Substitutions in a nanobody against a response regulator

The target, a response regulator from Rhodocyclales (the sequence may be one domain of it): MPSPATILLVDDSRASRMLCASVMRSQRPDLNLLEAGNGEAALEILSTARPDLAVLDMNMPGISGLELAEKIRVSHPDITLALLTANVQEAIQRRAAGLGVRFFRKPIGEAVISDILQLLD

The starting nanobody, which is the binder: QVQLQESGGGLVQAGGSLRLSCTYSGQFFAAPIMGWFRQAPGKERETVATILWSGETKQYADAVKGRFTISRDNAKDTVYLEMNSLKPEDTAVYYCASGNRPRSEDSFKNWGQGTQVTVSS

Predicted structure:
């Protein structure tokens, strides 16, 4: 029997996290959601939890989503990572691909969240 | 959108060895999981081996354990299948595929054209 999936949401915008969580729960009501407002908080959560998927925003105070992804690849080399961001620069997409990170574009909505959740399947 | 190309197939005597390669292309393509699959005449396609991003987490079909080794080189966008102690029942078209999670074939979205491996007695 499959256990409920755990997703870590990392975004410095509380509004974005709340919207993302709301849409995710509407599509999969039994998800376990962990939230972090910055990269340091995300790394603290990862020291004690092993989510099935981490969804990272790019532009955050402190370390960027891609810098966070690099650190996560050191400590959790095979965790499924997605970058969900309004920042669509080609260099960011290329760097994400080089880290094995799936790239998704904001705005947050049903379609992009459905695509992200398919990473759990 | 992304292209996977297998190579290294051919005719080999039982007990022999072959090494298959699969190069994937697509500048922004992320390949968190790669797999080798095969389809023998008159049979359904089956999983042979899968490998996660780090190269450390691998899974093999029971029929090939101890004889086949999957590996990857992320810098070269290449996945390998080293096949030793080949048997006539290993005869099949071998396919490379990329996906997000190893739970099912449905998660493998991109497939190569296949390379024929024929093992004669």
């Amino acid at each position: 029997m499959p256990s409920p999936a755990t997703i870590l949401l990392v975004d410095d915008s509380r509004a974005s996290r709340m919207l993302c969580a709301s849409v995710m729960r509407s599509q999969r009501p039994d998800l376990n959601l962990l939230e972090a407002g910055n990269g340091e908080a995300a790394l603290e959560i990862l020291s004690t939890a092993r989510p099935d998927l981490a969804v990272l925003d790019m532009n955050m105070p402190g370390i960027s989503g891609l810098e966070l992804a690099e650190k996560i690849r050191v400590s959790h080399p095979d965790i499924t990572l997605a970058l969900l961001t309004a920042n669509v620069q080609e260099a960011i997409q290329r760097r994400a691909a080089g880290l094995g990170v799936r790239f998704f574009r904001k705005p947050i909505g049903e379609a992009v969240i459905s695509d992200i959740l398919q990473l759990l399947d | 959108q992304v292209q996977l190309q297998e190579s290294g197939g051919g005719l080999v005597q039982a007990g022999g060895s072959l090494r298959l390669s699969c190069t994937y292309s697509g500048q922004f393509f992320a390949a968190p999981i790669m797999g080798w699959f095969r389809q023998a005449p008159g049979k359904e396609r089956e999983t042979v081996a899968t490998i996660l991003w780090s190269g450390e987490t691998k899974q093999y079909a029971d029929a090939v354990k101890g004889r086949f080794t999957i590996s990857r080189d992320n810098a070269k966008d290449t996945v390998y299948l080293e096949m030793n102690s080949l048997k006539p029942e290993d005869t099949a078209v071998y396919y490379c595929a990329s996906g997000n999670r190893p739970r099912s074939e449905d998660s493998f979205k991109n497939w190569g054209q296949g390379t024929q491996v024929t093992v004669s007695s």

Everything below, structures and outcomes alike, is computed rather than measured: the binding results are predictions that rest on a model's own scoring of the interface.

1. Do the L52Y, R101Y and S104F substitutions, made together, tend to improve or spoil binding to the target? The reference here is the starting nanobody. Its Leu52, in CDR2, lies against the target's Asp78. Its Arg101, in CDR3, forms a salt bridge with the target's Asp52, hydrogen-bonds to the backbone of Leu120 and packs against that residue. Ser104, also in CDR3, only grazes Asp121. The trio is predicted to spoil binding, so the reference stays. The model settles on no reliable placement for the new side chains, so there are no new contacts to read. One likely factor is that tyrosine at 101 gives up the positive charge that pairs with Asp52, though the three changes can't be separated.

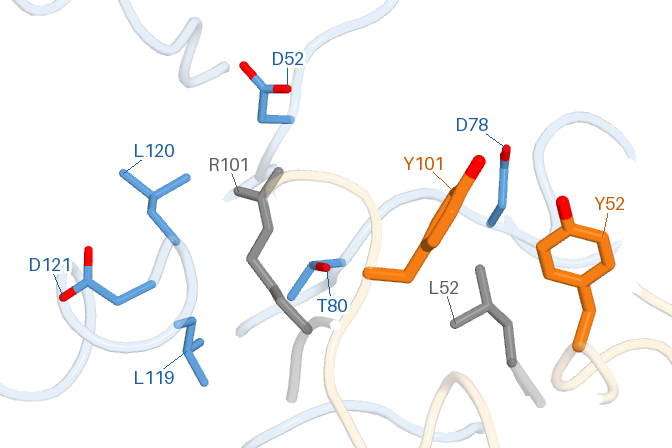
Close-up of R101Y and L52Y with the target's Asp52, Asp78, Thr80, Leu119, Leu120 and Asp121; the old side chains are gray, the new ones orange and the target's residues blue. Each close-up shows one of several predicted models, with close polar atoms joined by dashes; the text follows the consensus of the predictions, so the two can differ.

2. With F28V, S54T and T57S in place, does the binder attach to the target better than before? Phe28, in CDR1, packs against the target's Glu90, Gln93 and Arg94. In CDR2, Ser54 hydrogen-bonds to Asp78 through both its backbone and its side chain, and Thr57 adds another hydrogen bond to Asp78. No, it is predicted to attach less well, and the reference is unchanged. The variant's pose is too uncertain to show what replaces the old contacts. Valine is smaller than phenylalanine and has no ring, so it probably covers less of the target, but the two CDR2 changes may matter as well.

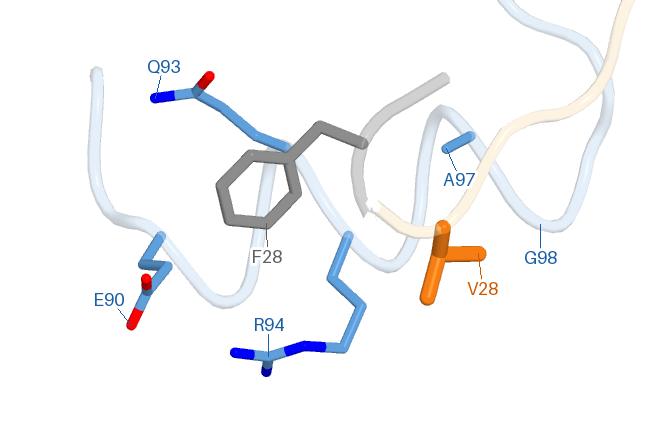
Close-up of F28V, with the variant laid onto the earlier design's pose, beside the target's Glu90, Gln93, Arg94, Ala97 and Gly98.

3. Does S54R, on its own, weaken or strengthen binding to the target? Ser54 is the small CDR2 residue that holds Asp78 by backbone and side chain. The substitution weakens binding, by the model's prediction, and the reference keeps its serine. This may look surprising, since arginine is positive and Asp78 is negative. No trustworthy pose shows where the arginine goes. A likely reason is size: a long side chain may not fit where a small one sat.

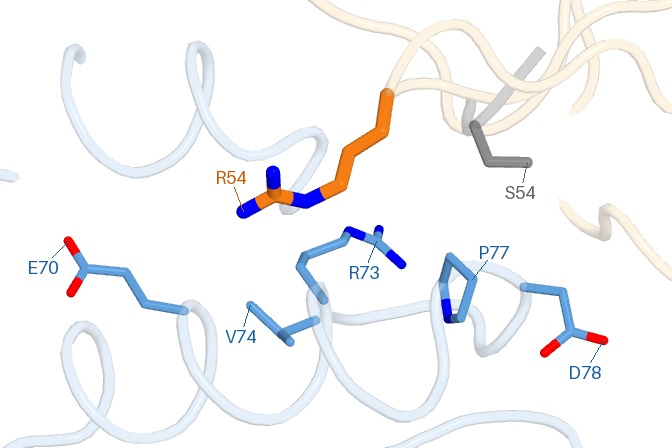
Close-up of S54R with the target's Glu70, Arg73, Val74, Pro77 and Asp78.

4. Does P32Q tend to improve or spoil binding? Pro32, in CDR1, makes only slight contact with the target's Gly100. The prediction is that the substitution tends to spoil binding, and the reference carries on as it was. The glutamine has no dependable position in the model. So slight a contact does not explain the loss; proline is unusually rigid, and losing that stiffness in the loop may be part of it.

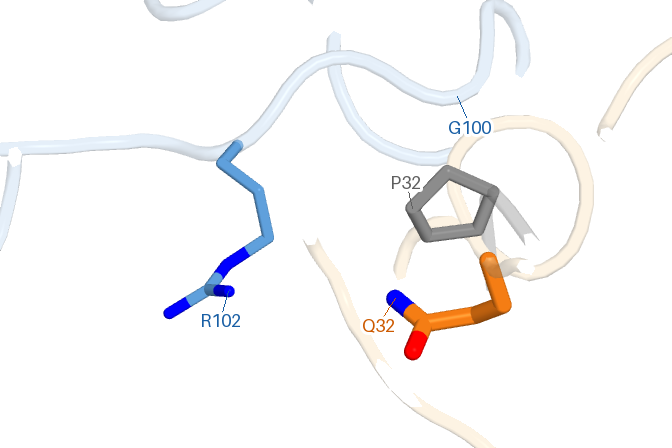
Close-up of P32Q, with the variant laid onto the earlier design's pose, beside the target's Gly100 and Arg102.

5. After F28G, does the binder hold the target better than before? This variant changes only Phe28, the CDR1 residue that lies against Glu90, Gln93 and Arg94. No, it is expected to attach less well, and phenylalanine remains in the reference. The model offers no firm pose for the variant. Glycine has no side chain to cover those three target residues, which probably accounts for the loss.

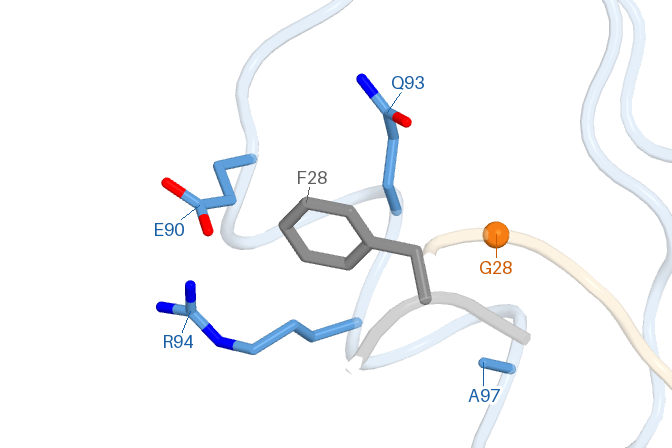
Close-up of F28G with the target's Glu90, Gln93, Arg94 and Ala97.

6. Do F28L, S54T and S104Y together weaken or strengthen binding? Phe28 packs on Glu90, Gln93 and Arg94, Ser54 hydrogen-bonds to Asp78, and Ser104 lightly touches Asp121. They weaken it, according to the prediction, and the reference is kept. Again the new contacts can't be read with any confidence. Leucine is greasy but not aromatic, so it may be a poor stand-in for phenylalanine beside these polar and charged residues; how much each substitution contributes is unknown.

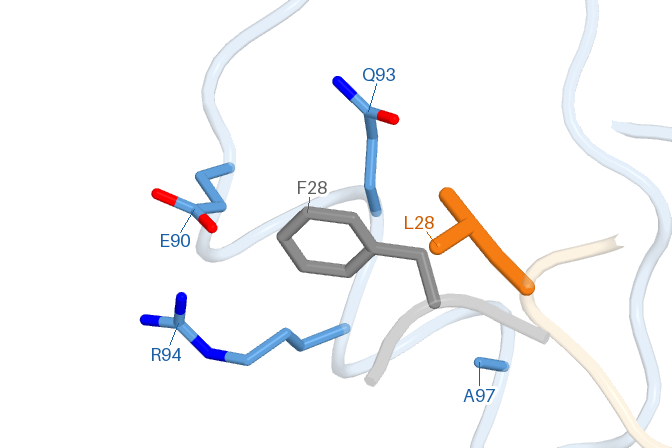
Close-up of F28L with the target's Glu90, Gln93, Arg94 and Ala97.

7. Does L52E tend to improve or spoil binding to the target? Leu52 is the CDR2 residue resting against Asp78. The substitution is predicted to improve binding, and this variant becomes the reference. Glu52 still packs on Asp78, but now sets one negative charge near another. That contact alone would not suggest a gain, so the contacts leave the result unexplained.

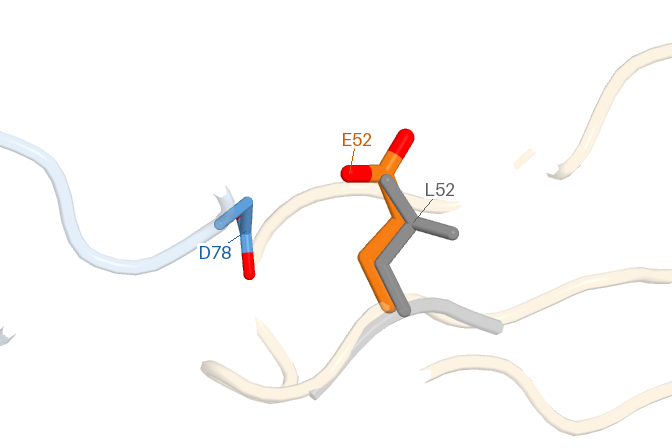
Close-up of L52E with the target's Asp78.

8. Does the binder attach better once T57R, N100Y and S107R are made together? Thr57 hydrogen-bonds to Asp78. In CDR3, Asn100 hydrogen-bonds to the target's Arg102 and packs on Leu119, while Ser107 hydrogen-bonds to the backbone of Asp121. No, it is predicted to attach far less well, and the reference, with Glu52, stands. No clear pose emerges. Three small or medium polar residues give way to much larger ones, so crowding is a plausible cause, though it can't be pinned to one position.

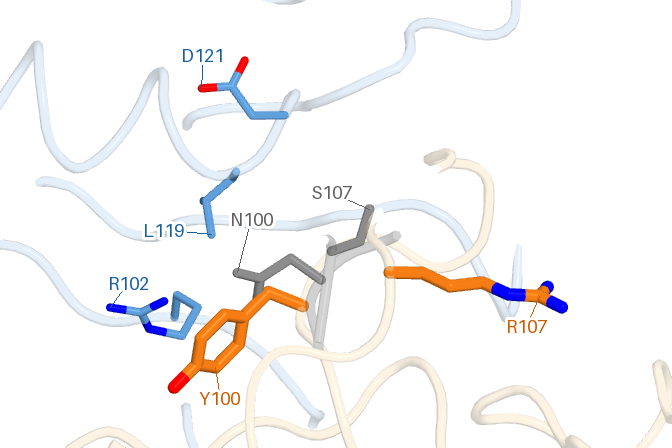
Close-up of N100Y and S107R with the target's Arg102, Leu119 and Asp121.

9. Do W53S and R101V weaken or strengthen binding? Trp53, in CDR2, spreads over the target's Arg73, Gly98, Leu99 and Gly100, and its backbone hydrogen-bonds to Asp78. Arg101 hydrogen-bonds to the backbone of Leu120 and packs on Leu120 and Asp121. The pair is predicted to weaken binding greatly, and neither change is kept. What the new residues touch remains uncertain. Serine is far too small to cover what tryptophan covers, which probably costs a good deal, but R101V may share the blame.

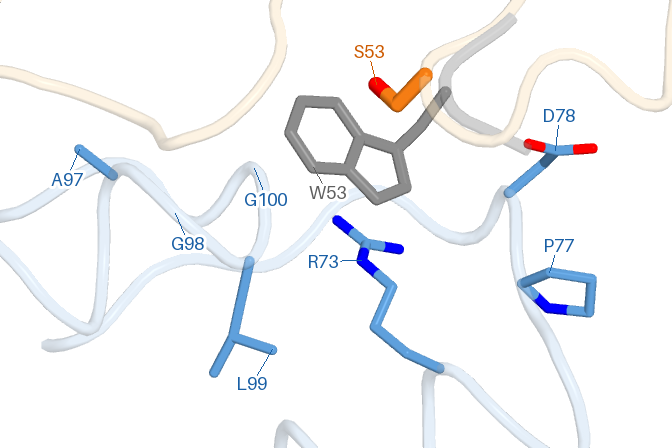
Close-up of W53S, with the variant laid onto the earlier design's pose, beside the target's Arg73, Pro77, Asp78, Ala97, Gly98, Leu99 and Gly100.

10. Does F28L, made alone, tend to improve or spoil binding? In the reference, Phe28 still packs on Glu90, Gln93 and Arg94. The substitution is predicted to spoil binding badly, and the phenylalanine stays. No secure pose is available for the leucine. With nothing else changed, the loss belongs to this position, and the missing aromatic ring is the likely reason.

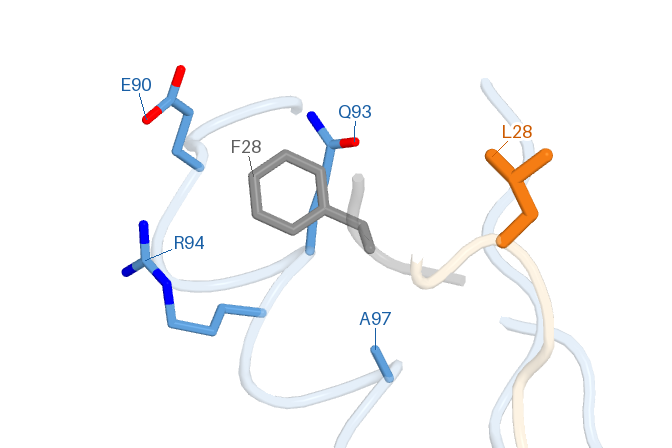
Close-up of F28L, with the variant laid onto the earlier design's pose, beside the target's Glu90, Gln93, Arg94 and Ala97.

11. Is the binder's attachment any better after S54W? Ser54 now packs on the target's Pro77 as well as hydrogen-bonding to Asp78 through backbone and side chain. No, the model expects it to be much worse, and serine is retained. The tryptophan's place at the interface is unresolved. It is very bulky and can't easily stand in for serine's small hydroxyl, so a poor fit is the probable cause.

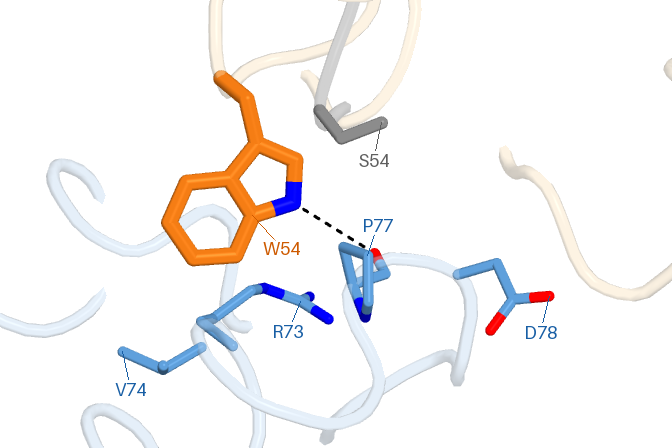
Close-up of S54W with the target's Arg73, Val74, Pro77 and Asp78.

12. Do F29Y and R101K, made together, weaken or strengthen binding? Phe29, in CDR1, just brushes the target's Ala97, and Arg101 hydrogen-bonds to the backbone of Leu120 while packing on Leu120 and Asp121. They strengthen it, by prediction, and the variant becomes the new reference. Tyr29 lightly touches Ala97 and Arg102, while Lys101 keeps only a faint contact with Leu119. Tyrosine's added hydroxyl may suit the polar Arg102, but contacts are lost at 101, so the gain is not fully explained and can't be assigned to either change.

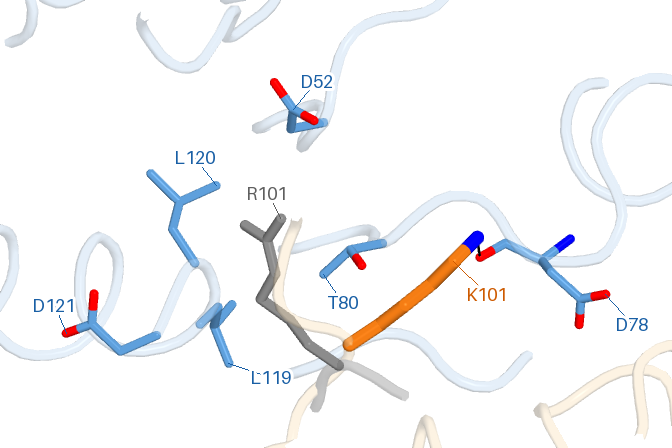
Close-up of R101K with the target's Asp52, Asp78, Thr80, Leu119, Leu120 and Asp121.

13. Do A30N and S107D tend to improve or spoil binding? Ala30, in CDR1, packs on the target's Gly100, and Ser107 makes slight contact with Asp121. The pair is predicted to spoil binding severely, and the reference does not change. The model gives no reliable view of the new contacts. Aspartate at 107 would bring a negative charge close to the negative Asp121, a likely drawback, although A30N may also do harm.

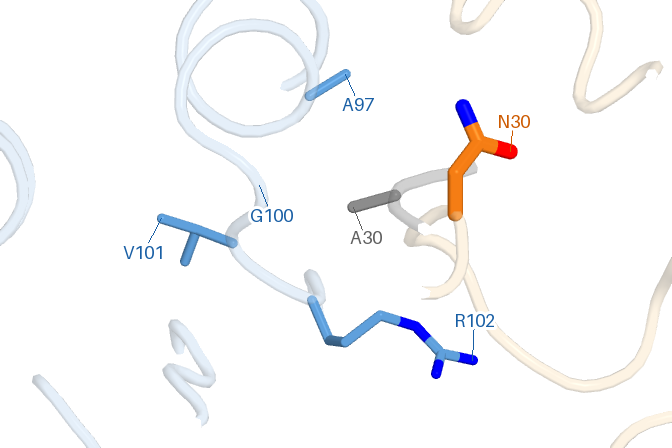
Close-up of A30N with the target's Ala97, Gly100, Val101 and Arg102.

14. With A30V and S54G, does the binder attach better than before? Ala30 sits against Gly100; Ser54 packs on Pro77 and hydrogen-bonds to Asp78. No, it is predicted to attach far less well, and both original residues stay. The pose is again too unsure to interpret. Glycine can't supply the hydrogen bond made by serine's side chain, which probably hurts, while the share due to valine is unknown.

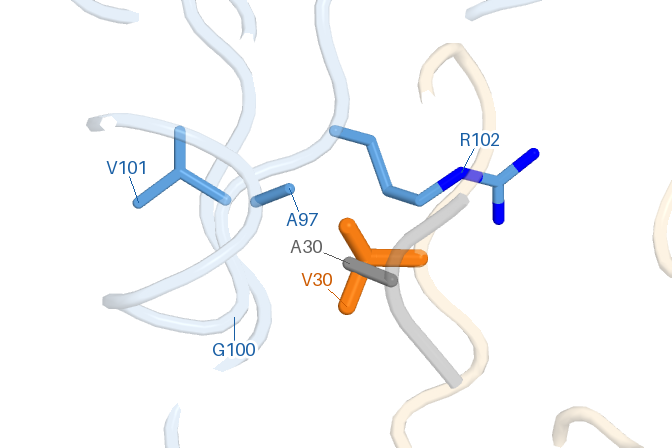
Close-up of A30V, with the variant laid onto the earlier design's pose, beside the target's Ala97, Gly100, Val101 and Arg102.

15. Do E52Q, K101T and R103Y together weaken or strengthen binding? Glu52 packs on Asp78 with its like charge close by, Lys101 barely reaches Leu119, and Arg103, in CDR3, has no steady contact with the target. They strengthen it, the model predicts, and all three are carried into the reference. Gln52 still packs on Asp78, Thr101 lightly touches Leu119, Leu120 and Asp121, and Tyr103 has no steady contact either. Glutamine removes the negative charge facing Asp78, which may help, but the three effects can't be told apart.

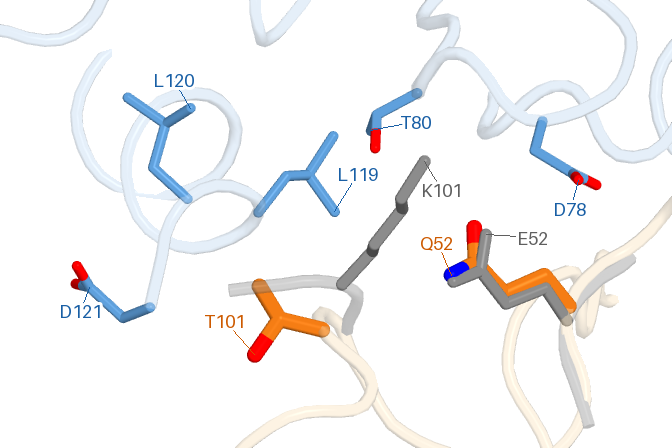
Close-up of K101T and E52Q with the target's Asp78, Thr80, Leu119, Leu120 and Asp121.

The last variant is the best design overall, predicted to bind far better than the starting nanobody. It differs from it by F29Y, L52Q, R101T and R103Y: QVQLQESGGGLVQAGGSLRLSCTYSGQFYAAPIMGWFRQAPGKERETVATIQWSGETKQYADAVKGRFTISRDNAKDTVYLEMNSLKPEDTAVYYCASGNTPYSEDSFKNWGQGTQVTVSS

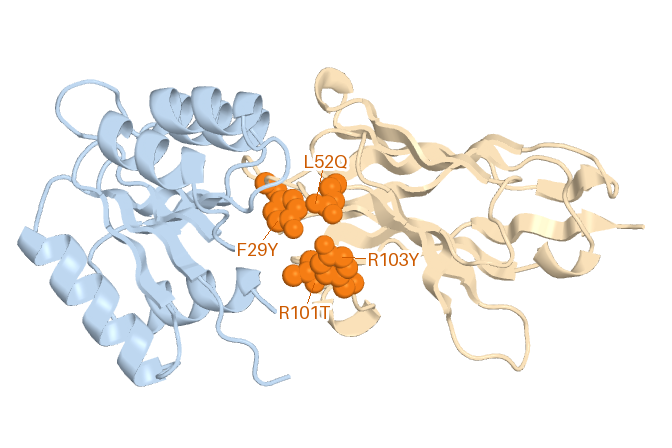
The whole final complex, with the target pale blue, the binder pale orange, and the side chains that differ from the start shown as orange spheres.

What does this target want from a binder? The predictions favor an aromatic phenylalanine at position 28, against Glu90, Gln93 and Arg94: glycine and leucine each fail there alone, and valine fails in company. They favor a small serine at 54, beside Pro77 and Asp78. Arginine and tryptophan fail there alone, while threonine and glycine appear only in losing combinations. Keeping Pro32 is also favored, though its contacts don't say why.

Other positions are less certain, because their changes were tested together. Trp53 offers broad cover over Arg73, Gly98, Leu99 and Gly100, and is best kept large. Small Ala30 against Gly100, and the polar Thr57, Asn100 and Ser107, which hydrogen-bond to Asp78, Arg102 and the backbone of Asp121, also look worth keeping; avoid bulk at these polar positions, and negative charge at 107.

Position 52 is more forgiving. Glutamate is predicted to beat leucine, and glutamine sits in the best design without the like charge near Asp78. Position 101 also tolerates change, with lysine and then threonine in improved designs, but tyrosine and valine only in losing ones. For a next design, the predictions favor holding Phe28 and Ser54 fixed and exploring 52 and 101, one substitution at a time.